Researcher: What does the starting design look like on its target, peroxynitrite isomerase 1 from the Terrabacteria group? Here are the sequences.

Target: MDENSTLSPAHSDAAASSSANTPPLPYVPSALAPFAGLWRGEGEGAYPTIDDFAYTEEIEFAPTGKPFLAYRSRTREAGSGRPLHSESGFLRLVGEDEAELLVAQPTGFTEIHRGQVREGTIELSMVVLSASPDAKPVHSIRRQLSVRGGDLTYDLWMAHDLTPLTHHLHGHLRRD

Starting binder: MSELEIVNLQIKIVKMLIVILIEMLRKLLESGDNSPAAQKLIDEIRAMMDKLAAILYELRPRRYEVRREIARRRQQQ

Structure prediction before any mutation:
Amino acid sequence: MDENSTLSPAHSDAAASSSANTPPLPYVPSALAPFAGLWRGEGEGAYPTIDDFAYTEEIEFAPTGKPFLAYRSRTREAGSGRPLHSESGFLRLVGEDEAELLVAQPTGFTEIHRGQVREGTIELSMVVLSASPDAKPVHSIRRQLSVRGGDLTYDLWMAHDLTPLTHHLHGHLRRD
Amino acid sequence: MSELEIVNLQIKIVKMLIVILIEMLRKLLESGDNSPAAQKLIDEIRAMMDKLAAILYELRPRRYEVRREIARRRQQQ
């Protein structure tokens, strides 16, 4: 505990009185730390079977003090501000460089996405879906999220019904 | 014709082609034809849709750049 004590006096007492000092913010694994926080911005959607649309979005990855972040997202129609879509869940580490995004959607779907975390980028593929029996099937989803500086960007691809894996959503948010 | 109008038309055309191919694929799948010839045609339609989906993805960043340039020019007024 004495390394660099002359250069970093703020770290002089990590063992004896950590509970007596102002505690740090809740623990976040270093691999997930770039994503933590509240993000606000805009996105656009497209798909071969629907008209293009634009939206505003809030995304939160809230620290929990454990090796996962609480996730939620809400979108609103551009212009009117009318609510469009929401989802919530958890972003968790599975291994040192592997993550899962667990998602519950109010429209009756639950999803598990799994993939790699590297240098502020997460690339995920859907590995589990539970869905309403009457819905047209979602066969696959791929997501990529990237944090660079104070910017969060994401892309989502979807294979739905007979449409192959096709780019669907793009978002660009700034840290609030 | 503006650059934004051209890109938007390209996106529209690619979407229409994908929808047409979906309709063709649906009819083939509903026909119950399990012959090797039918399966080959199904594979060709799916491959074509994959290529069109890739083109659609390449067109979206282009549209974003065009919109950003228009907004930048308006800020300079």

Modeller: The 77-residue minibinder lays two helices against the target. The first covers the target's loops around Pro48 and Leu162. The second crosses strands bearing Thr166 and His167 and pairs arginines with the target's Glu44 and Asp52. Every structure and outcome here is computed, with nothing measured in a lab.

Researcher: What happens with arginine 26 to tyrosine?

Modeller: It ranks worse, so we keep the start. Both side chains rest on the target's Leu162, but neutral tyrosine gives up the salt bridge to Asp161, which probably explains the drop.

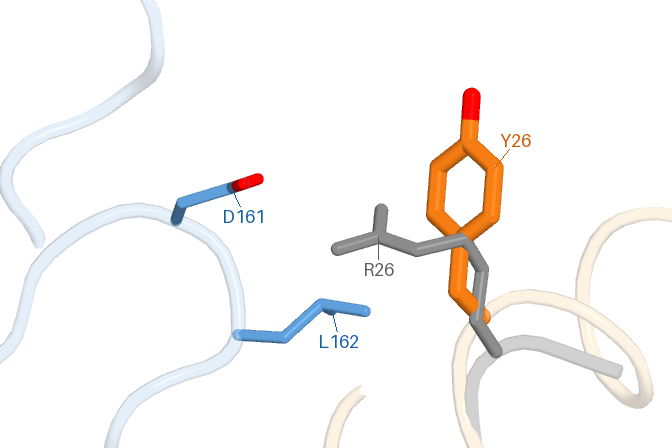
Arginine 26 to tyrosine beside Asp161 and Leu162, with the old side chain gray, the new one orange and target residues blue. Throughout, dashed lines are the polar contacts of just the one model drawn; the text counts only contacts that most of the models share.

Researcher: And leucine 56 to tryptophan?

Modeller: Predicted affinity rises, making this the working design. Leucine only grazes the target's Pro48 and Thr166. Tryptophan lies against both, reaches Ala46, Tyr47 and His167, and hydrogen-bonds to the His167 backbone. Filling that space apparently outweighs the binder's Lys15 losing its bonds to the target's Tyr47 and Asp52.

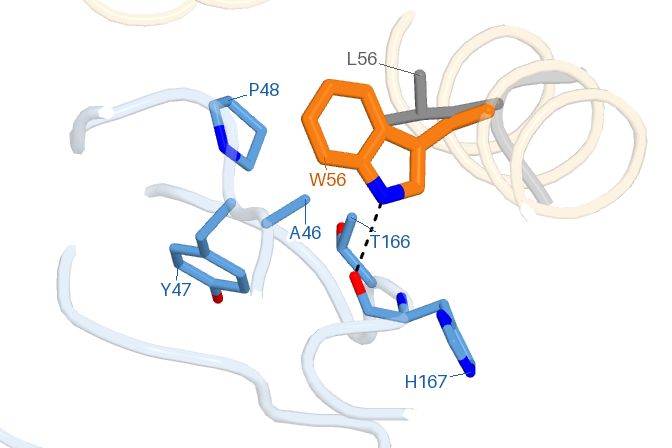
Leucine 56 to tryptophan among the target's Ala46, Tyr47, Pro48, Thr166 and His167.

Researcher: How about isoleucine 13 to threonine with tryptophan 56 to phenylalanine?

Modeller: The pair outperforms in silico, and both carry forward. Position 13 has no lasting target contact either way. Phenylalanine keeps most of the packing but loses the target's Pro48 and the backbone hydrogen bond. Meanwhile, the binder's Lys15 regains Asp52 and its Arg60 settles against Ala46. Neither swap can take the credit alone.

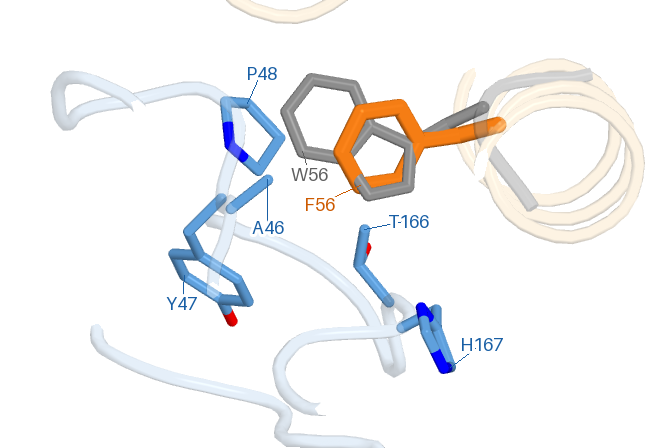
Tryptophan 56 to phenylalanine near the target's Ala46, Tyr47, Pro48, Thr166 and His167.

Researcher: Take lysine 15 to arginine, alanine 53 to lysine and arginine 68 to tyrosine.

Modeller: That ranks far worse and is dropped. Its placement is too uncertain to read contacts from. Beforehand, Lys15 engages the target's Pro48, Ile50 and Asp52, Ala53 sits against Thr166, and Arg68 has no regular partner. Lysine might crowd alanine's spot, but that is a guess.

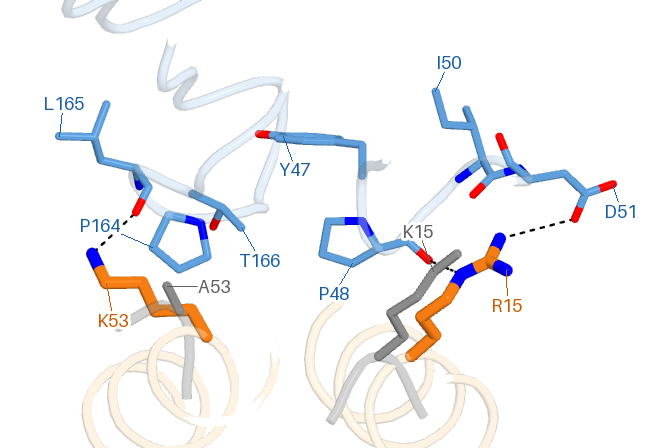
Lysine 15 to arginine and alanine 53 to lysine, with the target's Pro48, Ile50 and Thr166.

Researcher: What about alanine 37 to glutamate plus methionine 49 to leucine?

Modeller: Predicted affinity falls, so neither stays. Position 37 has no consistent partner before or after, and leucine meets the target's Pro164 as methionine does. The contacts don't explain the loss.

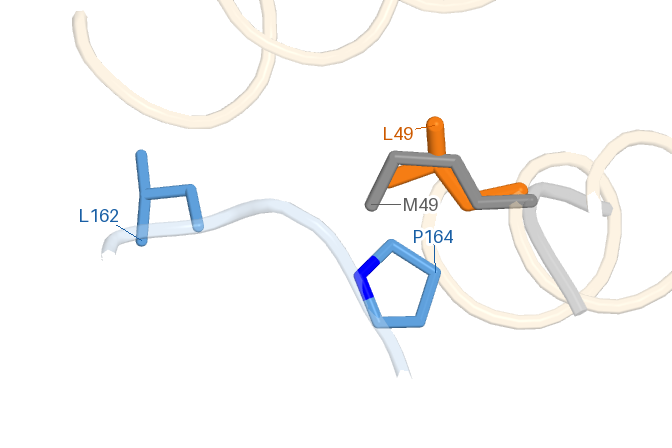
Methionine 49 to leucine beside the target's Leu162 and Pro164.

Researcher: And methionine 49 to phenylalanine?

Modeller: It is predicted to bind much more weakly, and methionine remains. The ring keeps the target's Pro164 and adds Thr163, but the binder's Ala53 comes away from Thr166. Its rigid bulk may prop the helix off the surface.

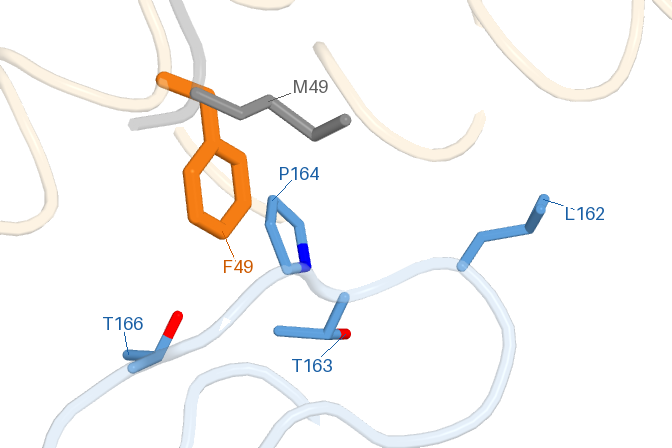
Methionine 49 to phenylalanine near the target's Thr163, Pro164 and Thr166.

Researcher: Consider alanine 53 to asparagine, arginine 60 to lysine and arginine 63 to asparagine.

Modeller: The set underperforms badly in silico and is discarded. Asn53 gains a hydrogen bond to the target's Thr166. However, Lys60 holds only His167, whereas arginine also touches Ala46 and bonds to the backbones of Glu44 and His168. Asn63 loses the salt bridges to Glu44 and Asp52. Arginine's broad, charged tip can engage several partners at once, so those losses plausibly dominate.

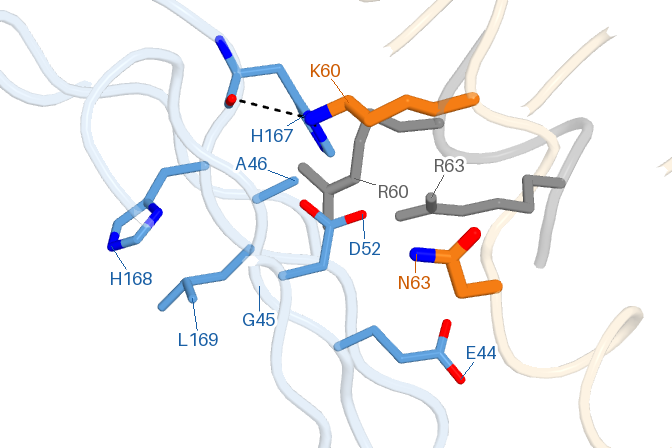
Arginine 60 to lysine and arginine 63 to asparagine, with the target's Glu44, Asp52, His167 and His168.

Researcher: What does methionine 49 to leucine do by itself?

Modeller: It ranks worse, so this swap is costly even without Glu37, and we leave it out. Contact with the target's Pro164 persists. Given the phenylalanine result too, methionine's flexible, unbranched chain may simply fit best.

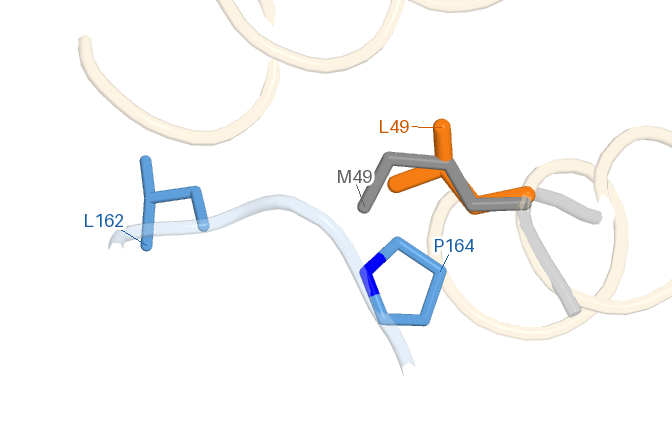
Methionine 49 to leucine alone, near the target's Leu162 and Pro164.

Researcher: And tyrosine 64 to isoleucine?

Modeller: The ranking is essentially unchanged, and tyrosine stays. Isoleucine touches the target's Glu44 and His170 where tyrosine has no stable contact, yet that brings no clear predicted gain.

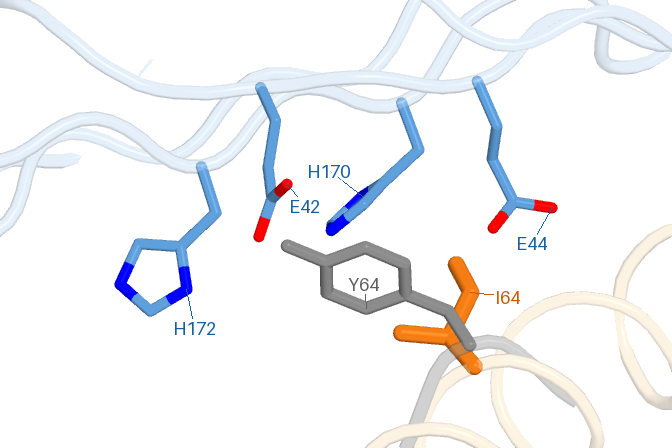
Tyrosine 64 to isoleucine beside the target's Glu44 and His170.

Researcher: How does arginine 60 to methionine fare with arginine 63 to aspartate?

Modeller: It is predicted to bind more weakly, so both arginines remain. Neither replacement holds the target. Methionine cannot reproduce the hydrogen bonds to Glu44, His167 and His168, and aspartate brings negative charge toward acidic Glu44 and Asp52. The binder's Arg74 picks up Asp52, apparently without compensating.

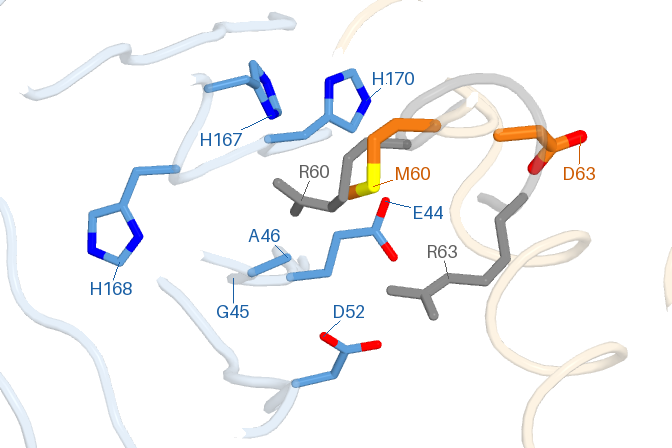
Arginine 60 to methionine and arginine 63 to aspartate, with the target's Glu44, Asp52, His167 and His168.

Researcher: What of lysine 15 to arginine, tyrosine 57 to histidine and arginine 63 to tyrosine?

Modeller: This round ranks worse and is set aside. Arg15 keeps the target's Pro48 and Asp52 but loses the Ile50 backbone bond. His57 retains Trp157 but not His167, and Tyr63 forms no salt bridges. The binder's Arg60 also drops its hydrogen bond to His167. Any of these could contribute.

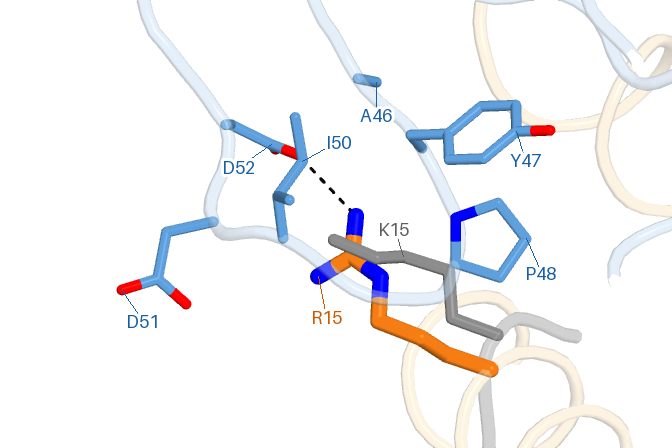
Lysine 15 to arginine near the target's Pro48, Ile50 and Asp52.

Researcher: And serine 2 to threonine?

Modeller: Predicted affinity holds about level, and serine stays. This position lies in a loop at the binder's tip, where neither residue engages the target.

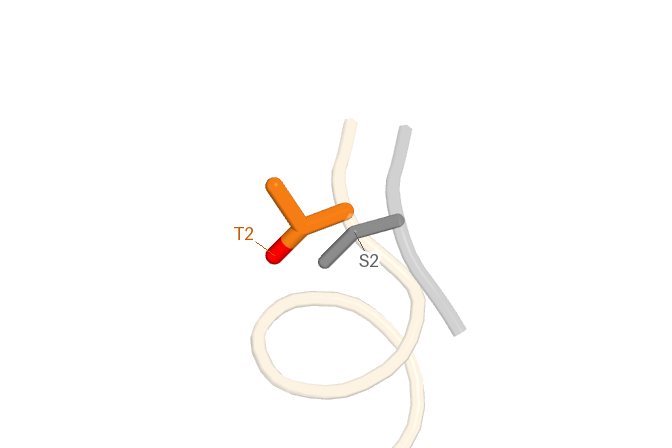
Serine 2 to threonine, with no target residue close enough to draw.

Researcher: What comes of valine 19 to methionine with arginine 26 to leucine?

Modeller: Predicted affinity falls sharply, and both are rejected. Met19 keeps the target's Pro48 and adds Thr49, while Leu26 still leans on Leu162. Crowding, or removing positive charge near Asp161, could matter, but the contacts don't settle it.

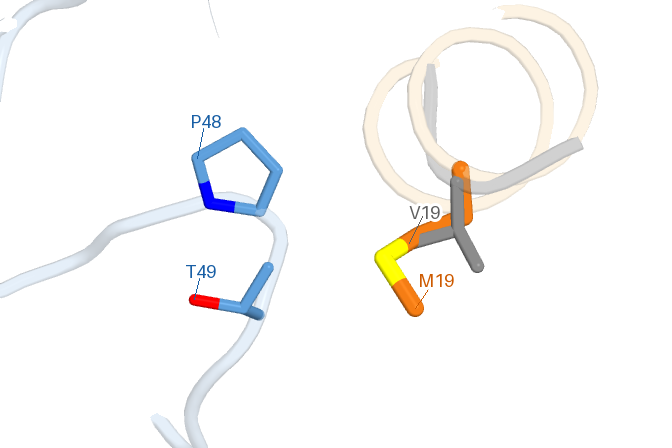
Valine 19 to methionine beside the target's Pro48 and Thr49.

Researcher: How about phenylalanine 56 to tryptophan, proline 61 to methionine and tyrosine 64 to isoleucine?

Modeller: This is predicted to bind much more tightly and becomes the working design. Trp56 recovers the target's Pro48 and the His167 backbone bond, although the binder's Lys15 loses Asp52. Met61 and Ile64 both nestle against the target's His170, which their predecessors do not hold. Removing proline may also steady the helix. Ile64 alone makes little difference, so the gain probably involves the other swaps or their combination.

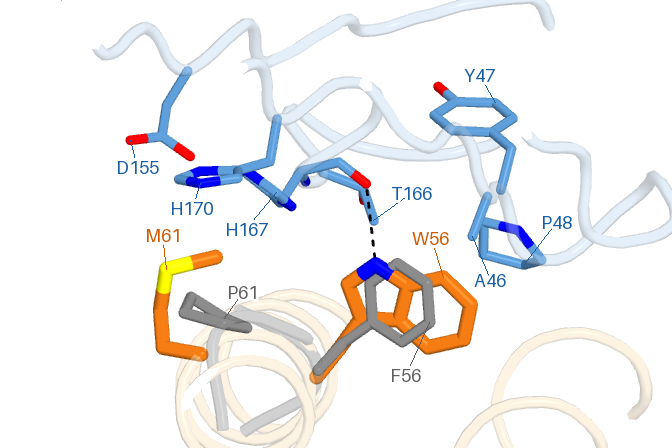
Phenylalanine 56 to tryptophan and proline 61 to methionine, with the target's Pro48, His167 and His170.

Researcher: And threonine 13 to isoleucine with tryptophan 56 to leucine?

Modeller: The pair underperforms in silico, so the working design stands. Position 13 still has no partner, while leucine merely brushes the target's Pro48 and Thr166. The binder's Lys15 regains Asp52, but its Arg60 loses the Glu44 backbone bond. Losing the ring is the likely cause, consistent with the earlier single swap at 56.

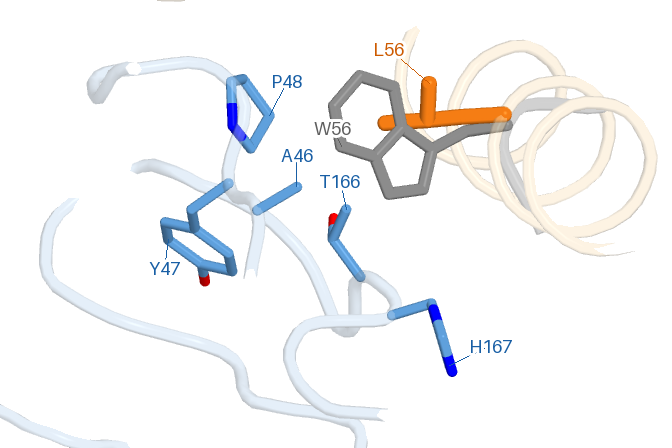
Tryptophan 56 to leucine among the target's Ala46, Tyr47, Pro48, Thr166 and His167.

Researcher: What about methionine 61 to glutamine?

Modeller: It ranks worse, and Met61 stays. Glutamine is similar in length but polar, and it lets go of the target's His170. The binder's Trp56 also loses His167, and its Arg60 loses the Glu44 backbone bond. Methionine's nonpolar packing seems to help seat its neighbors, beyond any benefit from removing proline.

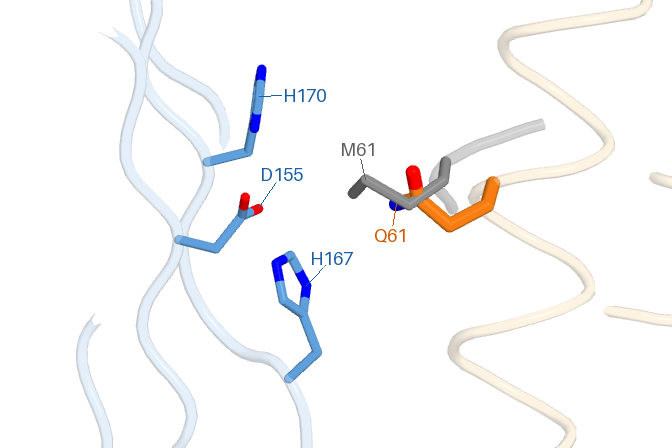
Methionine 61 to glutamine near the target's Asp155, His167 and His170.

Researcher: And methionine 61 to asparagine, arginine 63 to tyrosine and isoleucine 64 to lysine?

Modeller: Predicted affinity falls steeply, and none is kept. Packing on the target's His170 disappears, as do the salt bridges from position 63. Lys64 pairs with the target's Glu44 and the binder's Arg60 with Asp52, but the binder's Val19, Ile22 and Trp56 all shed contacts. The new charge pairs seem unable to offset a wider loosening.

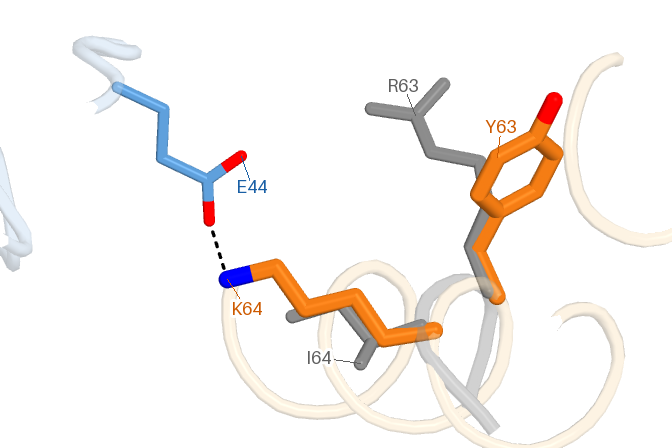
Isoleucine 64 to lysine and arginine 63 to tyrosine near the target's Glu44, with the old binder laid onto the new pose.

Researcher: Which design comes out best overall?

Modeller: The one carrying isoleucine 13 to threonine, leucine 56 to tryptophan, proline 61 to methionine and tyrosine 64 to isoleucine. It ranks far better than the start, with a confidently predicted interface.

Final binder: MSELEIVNLQIKTVKMLIVILIEMLRKLLESGDNSPAAQKLIDEIRAMMDKLAAIWYELRMRRIEVRREIARRRQQQ

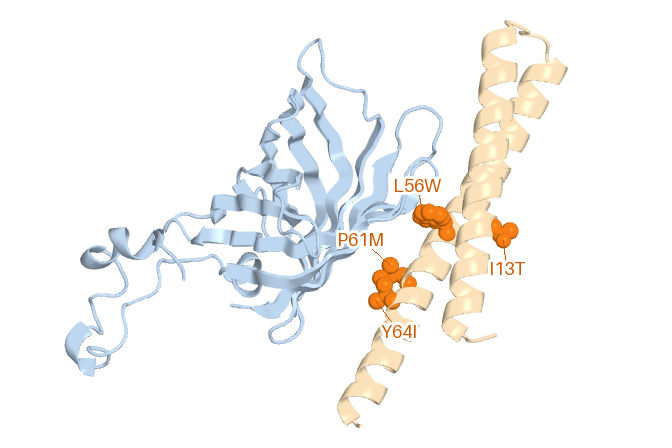
The whole final complex, with the target pale blue, the binder pale orange and side chains differing from the start as orange spheres.

Researcher: So what does this target want from a binder?

Modeller: The predictions favor a large aromatic at binder position 56, filling the space between the target's Pro48 and His167. They favor nonpolar packing on its His170 from Met61, accompanied by Ile64, and flexible methionine at 49 against its Pro164. In the best model, the binder's Ile18 and Val19 cover the target's Pro48, and Ile22, Leu25 and Leu29 cover its Leu162. The binder's Ala53 meets Thr166, and its Tyr57 meets Trp157 and His167.

Around that packing, the predictions favor keeping the binder's Arg26 near the target's Asp161, and Arg60, Arg63 and Arg67 around its Glu44 and Asp52. The binder's Lys15 bonds to the target's Ile50 backbone. Evidence for 15, 53, 57, 60 and 63 comes only from combined swaps, and 67 is never varied.

The predictions argue against leucine or phenylalanine at 49, polar amides at 61, and giving up the arginines at 26, 60 and 63. An added contact is no guarantee of a better ranking, especially when existing ones are lost.